The target is a BON domain-containing protein from Streptomyces.

Target sequence: MPAPNSAPRIVSRADLLKVFLRTDEELATEIRRTVVERLFPLSHEAVKVTVTEGIATLTGQVRDSHLLGMAERLTHSVEGIVQVHCQLETPTSP

Starting nanobody, numbered sequentially rather than by an antibody scheme: EVQLVESGGGLVQAGGSLRLSCVASGIIDDGRLMAWYRQPPGNERDWVATIDRSTADYADSVKGRFTVSRDNAKNTLYLQMNSLEPEDTATYYCWDFLDKIWGQGTLVTVSS

Folding the sequences together gives this model.
């Protein structure tokens, strides 16, 4: 396969905005990969991430709550996220 | 690729001390978030301690007994374990949050 072109052309303001704007699902996927999987290596499968118009919501249970503040801060640092609702909980042992 | 190798485990009597090491093949500096986890025999892996720069946080079960530190010149993360109890028996793993990498583990057995 030929090598990809290293310099894409952007010809309009609308094209530039499309390059800057990632879909809600793309943002959610980045949060899962770069925040959730990094901070909660034992619990990441139990965490649900949703993004709606730059508002990220993290729900579910993690066995390890000491990084909840870090998760909120790192999620906020994802380009395109404007607000974070961190609603992660620790499981209540039966 | 970056690799982590834990060492320092062994058999120790209750009340004793051990110092675990986790050597990284790449640079680990003060800006890198690292942690220790442990897996008791027959149980799931659990969090032990995390270090961010020079600030550390600990699971309640090990507070006051365990100290995490790092030596950036040696690319090494340490876990000093004092006042060991039989409940501390586990395979201990280090975790690199940035690269999402586990080490192979080092076994600590605490006899009563």
């Amino acid at each position: 396969m030929p090598a990809p072109n290293s310099a894409p052309r952007i010809v309009s303001r609308a094209d530039l905005l499309k390059v800057f704007l990632r879909t809600d699902e793309e943002l959610a996927t980045e949060i899962r990969r770069t925040v959730v999987e990094r901070l909660f290596p034992l619990s990441h499968e139990a965490v649900k991430v949703t993004v709606t118009e730059g508002i990220a919501t993290l729900t579910g249970q993690v066995r390890d709550s000491h990084l909840l503040g870090m998760a909120e801060r790192l999620t906020h640092s994802v380009e395109g996220i404007v607000q974070v609702h961190c609603q992660l909980e620790t499981p209540t042992s039966p | 690729e970056v690799q982590l190798v834990e060492s320092g485990g062994g058999l120790v009597q209750a009340g004793g001390s051990l110092r675990l090491s986790c050597v990284a093949s790449g640079i680990i500096d003060d800006g890198r978030l690292m942690a220790w986890y442990r897996q008791p025999p027959g149980n799931e892996r659990d969090w032990v301690a995390t270090i961010d720069r020079s600030t550390a946080d600990y699971a309640d079960s090990v507070k006051g007994r365990f100290t995490v530190s790092r030596d950036n010149a040696k690319n090494t993360l340490y876990l000093q374990m004092n006042s060991l109890e039989p409940e501390d028996t586990a395979t201990y793993y280090c975790w690199d949050f940035l690269d999402k990498i586990w080490g192979q583990g080092t076994l600590v057995t605490v006899s009563s």

Every structure and every change in binding described here is a computed prediction, not a measurement.

Problem: The binder receives lysine in place of Phe97 and proline in place of Leu98, both in CDR3. Phe97 rests against target Arg38, Leu39 and Leu67, and Leu98 makes a backbone hydrogen bond to that arginine. Could these substitutions boost binding?

Solution: No, predicted binding falls, and the starting design remains the current lead. The mutant has no reliable placement on the target. Proline, which stiffens the backbone and lacks an amide hydrogen, may disturb the bond, but its effect cannot be separated from lysine's.

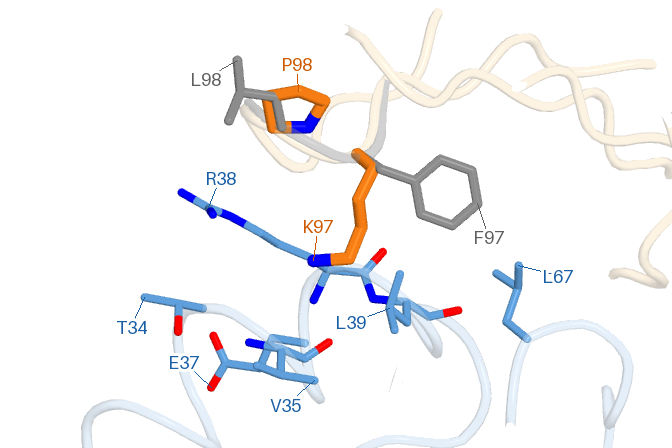
Lysine in place of Phe97 and proline in place of Leu98, overlaid on the earlier pose near target Arg38, Leu39 and Leu67, with old side chains gray, new ones orange and target residues blue. Throughout, dashed lines are the polar contacts of just the one model drawn; the description keeps to bonds found in a majority of the models.

Problem: A mutant has glycine in place of Arg53, isoleucine in place of Phe97 and phenylalanine in place of Leu98. Arg53, in CDR2, has no lasting contact, while the other two meet target Arg38. Is this a better binder than the current lead?

Solution: No, they are predicted to be on par, and the lead stays. Gly53 is idle, Ile97 touches only target Arg38, and binder Trp47 loses its hydrogen bond to target His66. Phe98 keeps the backbone bond and adds packing against Arg38, perhaps offsetting those losses.

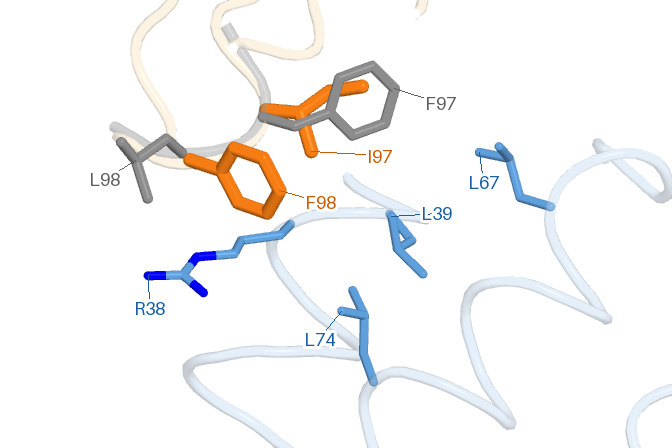
Isoleucine in place of Phe97 and phenylalanine in place of Leu98, with target Arg38, Leu39 and Leu67.

Problem: Take arginine in place of Asp57, arginine in place of Leu98 and asparagine in place of Lys100. Asp57 grazes target His66, and Leu98 bonds to target Arg38. Lys100 bonds to the target's Arg33 backbone, forms a salt bridge with its Glu37 and leans on its Arg38. Say whether binding is compromised.

Solution: Yes, severely in the prediction, and no dependable pose emerges. Asparagine is too short and neutral to reproduce lysine's links, and added arginines may repel target Arg38.

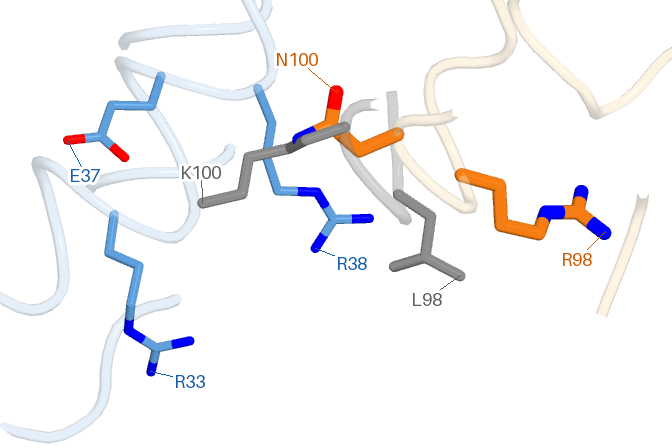
Asparagine in place of Lys100 and arginine in place of Leu98, with target Arg33, Glu37 and Arg38.

Problem: Binder Asp52, in CDR2, only brushes target Met70. Does glycine in place of Asp52 impair binding?

Solution: No, modelled binding is left intact, though the substitution is not kept. Gly52 makes no stable contact, suggesting that this side chain contributes little in the current lead.

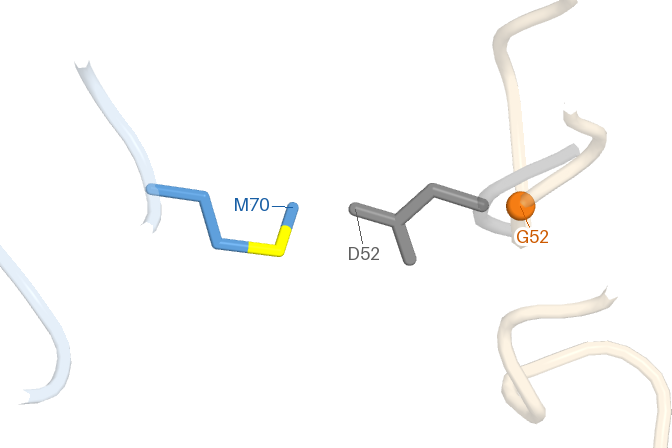
Glycine in place of Asp52, with target Met70.

Problem: A mutant carries leucine in place of Asp52, leucine in place of Phe97 and lysine in place of Leu98. Asp52 skims target Met70, Phe97 covers target Arg38, Leu39 and Leu67, and Leu98 bonds to that arginine. Is the result a better or a worse binder?

Solution: A worse binder, by prediction. Its pose is too uncertain to show contacts, although lysine's positive charge may be unwelcome beside target Arg38.

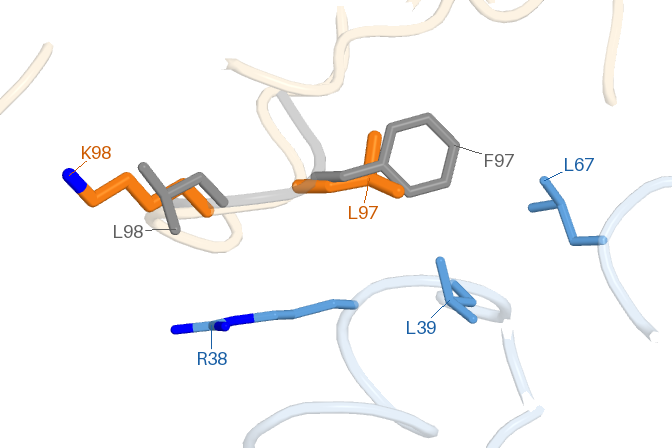
Leucine in place of Phe97 and lysine in place of Leu98, with target Arg38, Leu39 and Leu67.

Problem: Consider glutamate in place of Leu33, a CDR1 residue lightly touching target Leu39, and asparagine in place of Leu98, whose backbone bonds to target Arg38. Would this mutant outcompete the current lead?

Solution: No, it is expected to lose by a wide margin, with no convincing pose. A charge beside the hydrophobic target Leu39 could be costly, though either substitution may be responsible.

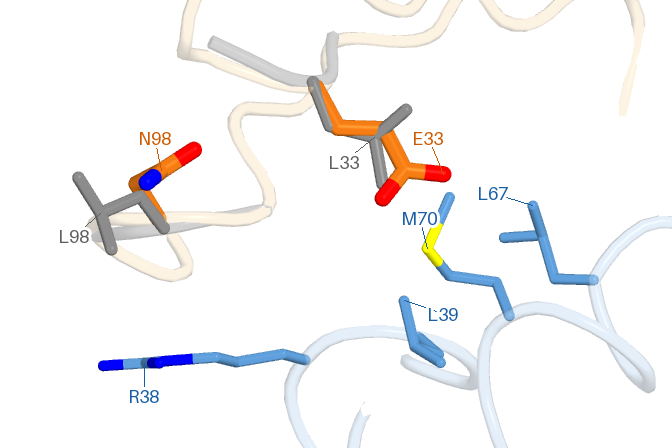
Glutamate in place of Leu33 and asparagine in place of Leu98, overlaid on the earlier pose near target Arg38 and Leu39.

Problem: The binder takes asparagine in place of Asp52, glutamine in place of Trp95 and glutamate in place of Phe97. Asp52 grazes target Met70. Trp95 bonds to the target's Arg38 backbone and lies against Arg38 and Pro41, while Phe97 meets its Arg38, Leu39 and Leu67. Could this boost binding?

Solution: No, computed binding stays level, and the lead stands. The binder sits differently: Asn52 meets target Leu74, Gln95 has no steady partner, and Glu97 hydrogen-bonds to target His66. The tie therefore says little about these positions in the original pose.

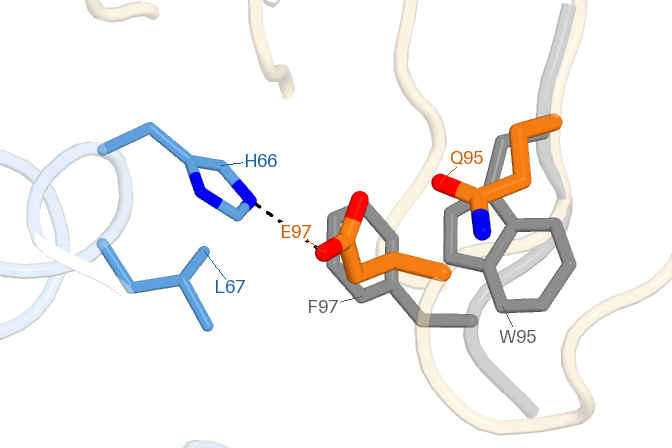
Glutamate in place of Phe97 and glutamine in place of Trp95, with the old binder overlaid on the new pose near target His66 and Leu67.

Problem: The sole substitution is alanine in place of Phe97, removing the ring that contacts target Arg38, Leu39 and Leu67. Is this a better binder than the current lead?

Solution: Yes, it is predicted to be far better, and it becomes the current lead. Ala97 touches target Arg38 and makes a backbone hydrogen bond to it. Binder Leu33 now reaches target Leu39, and binder Trp47 and Thr50 reach target Leu67. Hydrogen bonds from binder Arg45 to target Arg63 and from Trp47 to target His66 disappear, as does Lys100's packing against Arg38. The ring probably acts as a spacer, and removing it lets other residues settle onto the target's leucines.

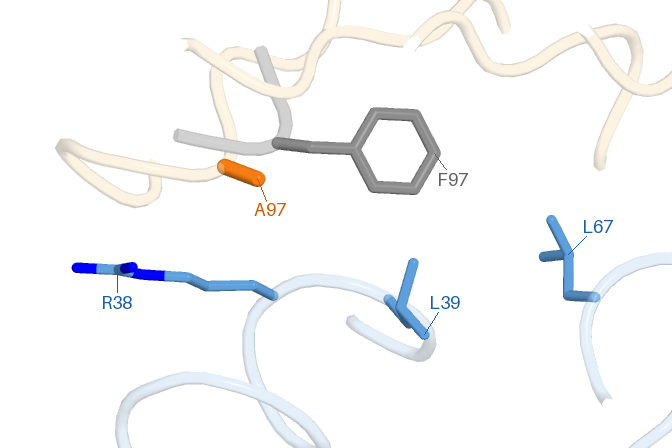
Alanine in place of Phe97, with target Arg38, Leu39 and Leu67.

Problem: A mutant adds glutamine in place of Asp57 and tryptophan in place of Leu98. Asp57 now skims target His66, Leu67 and Met70, and Leu98 hardly reaches target Arg38. Say whether binding is compromised.

Solution: No, predicted binding is about the same, and neither substitution is kept. Gln57 rests on target Met70 and Trp98 on target Arg38, so extra contact need not bring a gain.

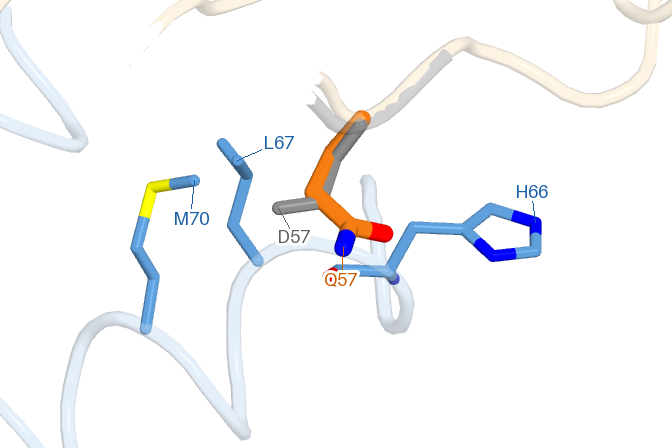
Glutamine in place of Asp57, with target His66, Leu67 and Met70.

Problem: Binder Ala97 holds target Arg38 through packing and a backbone bond. Does tyrosine in place of Ala97 impair binding?

Solution: Yes, modelled binding is impaired. Tyr97 covers target Arg38, Leu39 and Leu67 just as phenylalanine does, while binder Leu33, Trp47 and Thr50 lose their hold on those leucines. This reversal supports the idea that a ring here props the surfaces apart.

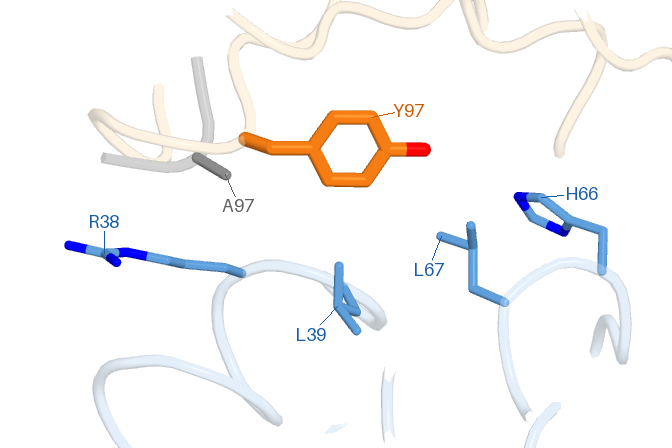
Tyrosine in place of Ala97, with target Arg38, Leu39, His66 and Leu67.

Problem: Take valine in place of Asp52 and alanine in place of Thr55. In the current lead, Asp52 lies against target Met70 and forms a salt bridge with target Arg73, while Thr55 grazes both. Does this make a better or a worse binder?

Solution: A worse one, as computed. Neither new residue keeps a steady contact, binder Thr50 leaves target Leu67, and binder Asp60 loses a hydrogen bond to target His66. These small nonpolar side chains seem to loosen CDR2 from the target helix.

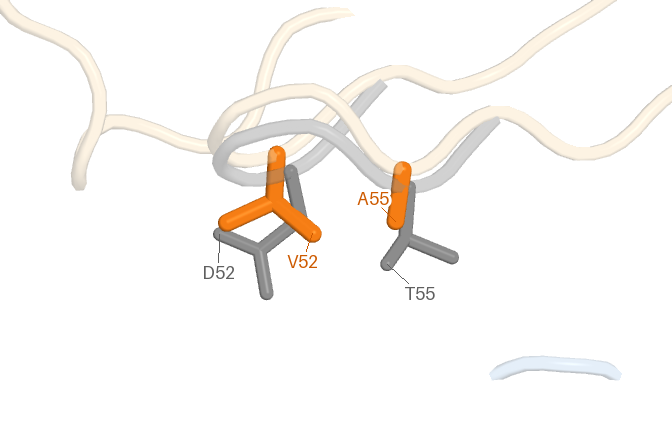
Valine in place of Asp52 and alanine in place of Thr55, with the old binder overlaid on the new pose.

Problem: A mutant has glutamate in place of Thr50, which sits against target Leu67 and Met70, and arginine in place of Lys100, which links to target Arg33 and Glu37. Would it outcompete the current lead?

Solution: No, it is predicted to lose heavily. The pose shifts, with Glu50 touching target Met70 and pairing with target Arg73, and Arg100 merely brushing target Arg38 and Pro41. Binder Tyr37 and Arg45 come off target Leu42. The new salt bridge apparently cannot repay these losses, and keeping a positive charge does not preserve lysine's links here.

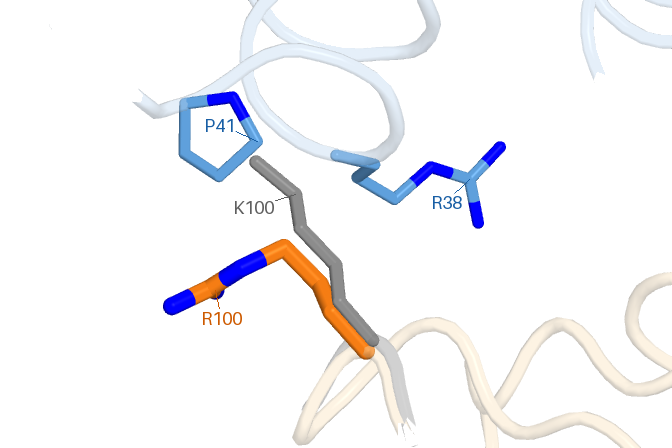
Arginine in place of Lys100, with the old binder overlaid on the new pose near target Arg38 and Pro41.

Problem: Consider tyrosine in place of Trp95 and glycine in place of Lys100. Trp95 engages the target's Arg38 backbone and Pro41, and Lys100 its Arg33 backbone and Glu37. Could this pair boost binding?

Solution: No, predicted binding drops sharply. Tyr95 keeps tryptophan's contacts, whereas Gly100 only grazes target Arg38. Losing lysine's hydrogen bond and salt bridge is the likelier cause, though it is not tested alone.

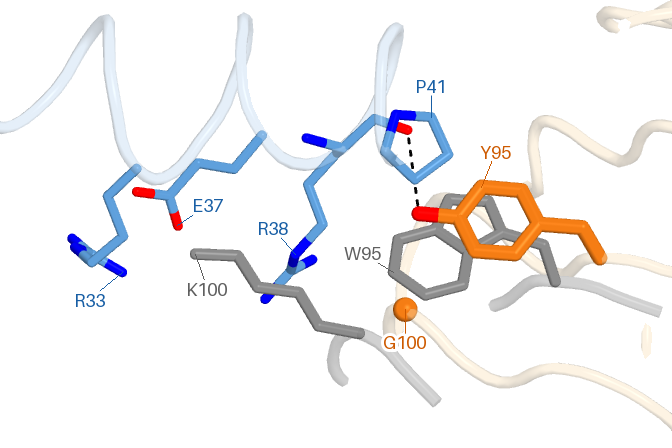
Tyrosine in place of Trp95 and glycine in place of Lys100, with target Arg33, Glu37, Arg38 and Pro41.

Problem: The binder receives arginine in place of Leu33, phenylalanine in place of Leu98 and threonine in place of Lys100. The old residues respectively rest on target Leu39, skim target Arg38, and bond to target Arg33 and Glu37. Is this mutant better than the current lead?

Solution: No, it is a far poorer binder in the prediction, and its placement is unresolved. Plausibly, arginine suits the hydrophobic contact badly and threonine cannot reach lysine's partners.

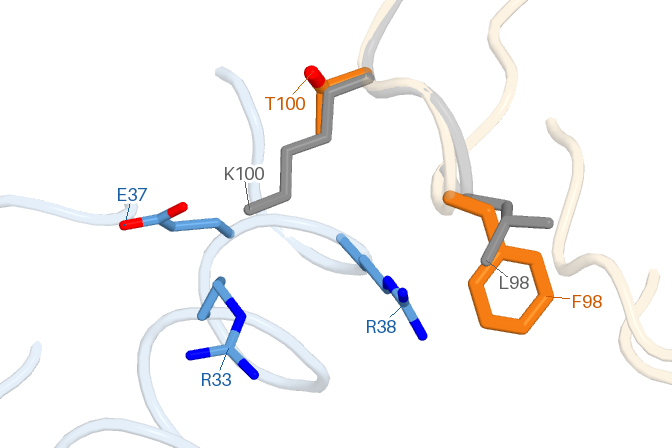
Threonine in place of Lys100 and phenylalanine in place of Leu98, overlaid on the earlier pose near target Arg33, Glu37 and Arg38.

Problem: A mutant has asparagine in place of Asp52, glutamine in place of Asp57 and asparagine in place of Asp99. Asp52 contacts target Met70 and Arg73, Asp57 brushes target His66, Leu67 and Met70, and Asp99 has no regular partner. Say whether binding is compromised.

Solution: It is not; predicted binding strengthens, and all three substitutions join the current lead. Asn52 gives up the salt bridge but stays on target Met70, Gln57 settles against target Leu67, and Asn99 remains free. Neutral amides may be easier to bury beside this hydrophobic patch, but no single substitution can take the credit.

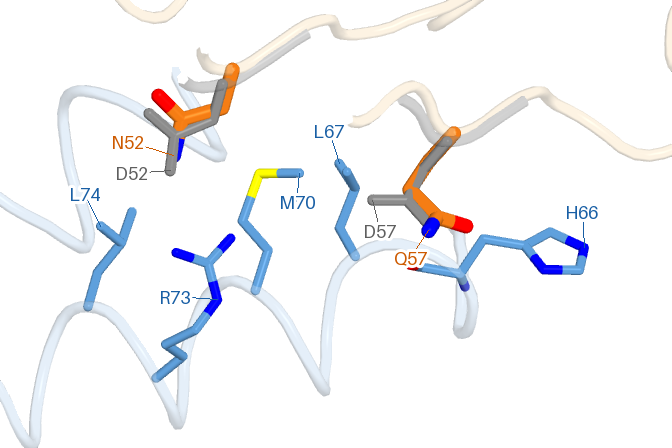
Asparagine in place of Asp52 and glutamine in place of Asp57, with target Leu67, Met70 and Arg73.

Problem: Take serine in place of Trp95, isoleucine in place of Leu98 and arginine in place of Lys100. Trp95 holds target Arg38 and Pro41, Leu98 grazes that arginine, and Lys100 holds target Arg33 and Glu37. Does this impair binding?

Solution: Yes, computed binding is greatly impaired, with no trustworthy pose. Serine probably cannot fill tryptophan's space, and arginine's broad tip may not fit where lysine's does.

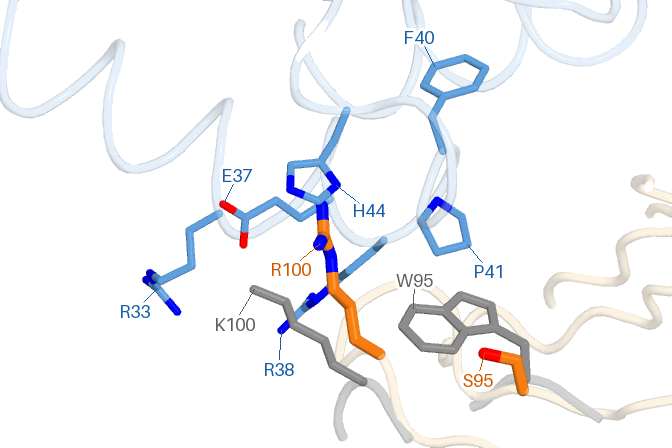
Arginine in place of Lys100 and serine in place of Trp95, overlaid on the earlier pose near target Glu37, Arg38 and Pro41.

Problem: CDR2 takes glutamate in place of Thr55 and phenylalanine in place of Tyr58. The old residues lightly touch target Met70 and His66, respectively. Is the result a better or a worse binder?

Solution: A better binder, by prediction, and it becomes the current lead. Glu55 lies along target Met70 and forms a salt bridge with target Arg73, while Phe58 still only skims His66. Glutamate's reach and charge likely explain the gain, though the substitutions are not tested separately.

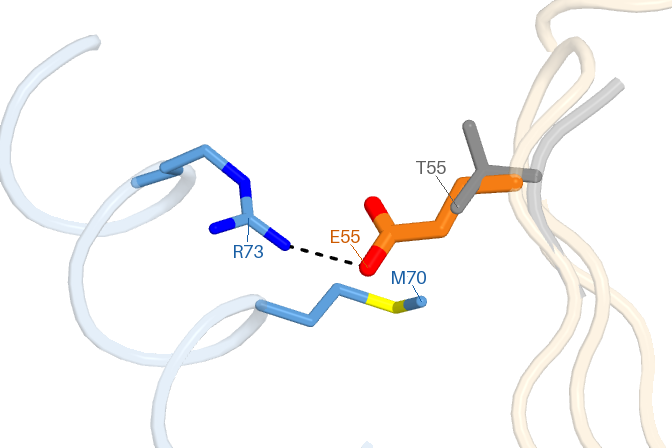
Glutamate in place of Thr55, with target Met70 and Arg73.

Problem: A mutant carries tryptophan in place of Thr50, phenylalanine in place of Trp95 and tryptophan in place of Ala97. Thr50 contacts target Leu67 and Met70, Trp95 rests on target Pro41, and both Trp95 and Ala97 hydrogen-bond to target Arg38. Would it outcompete the current lead?

Solution: No, it is expected to fall far behind, and no clear pose is found. The new tryptophans probably crowd closely fitting positions, and phenylalanine lacks the ring nitrogen that donates Trp95's hydrogen bond.

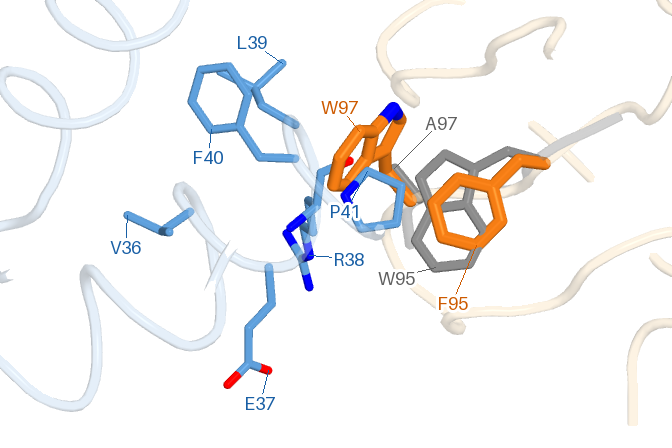
Tryptophan in place of Ala97 and phenylalanine in place of Trp95, overlaid on the earlier pose near target Arg38, Leu39 and Pro41.

The best design overall carries Asn52, Glu55, Gln57, Phe58, Ala97 and Asn99, and is predicted to bind far better than the starting nanobody.

Its sequence: EVQLVESGGGLVQAGGSLRLSCVASGIIDDGRLMAWYRQPPGNERDWVATINRSEAQFADSVKGRFTVSRDNAKNTLYLQMNSLEPEDTATYYCWDALNKIWGQGTLVTVSS

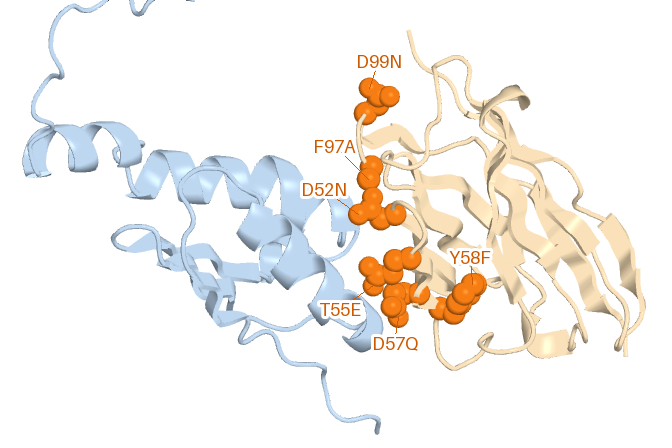
The whole final complex, with the target pale blue, the binder pale orange and side chains that differ from the start as orange spheres.

For this target, the predictions favor a small residue at binder position 97, where alanine bonds to target Arg38 and appears to let binder Leu33, Trp47 and Thr50 close onto target Leu39 and Leu67. They favor keeping Trp95 against the target's Arg38 backbone and Pro41, and Lys100 against its Arg33 backbone and Glu37. In CDR2, they prefer neutral amides at 52 and 57 beside target Met70 and Leu67, with glutamate at 55 reaching target Arg73, although this evidence comes from combined substitutions.

The binder's framework carries much of the remaining modelled interface. Tyr37, Arg45 and Trp102 gather around the target's Pro41 and Leu42 loop, acidic Glu44 and Asp46 pair with target Arg63, and Asp60 bonds to target His66. The predictions disfavor an aromatic ring at binder position 97 and, less directly, replacing Lys100, putting a charge at 33, or putting charge or bulk at 50.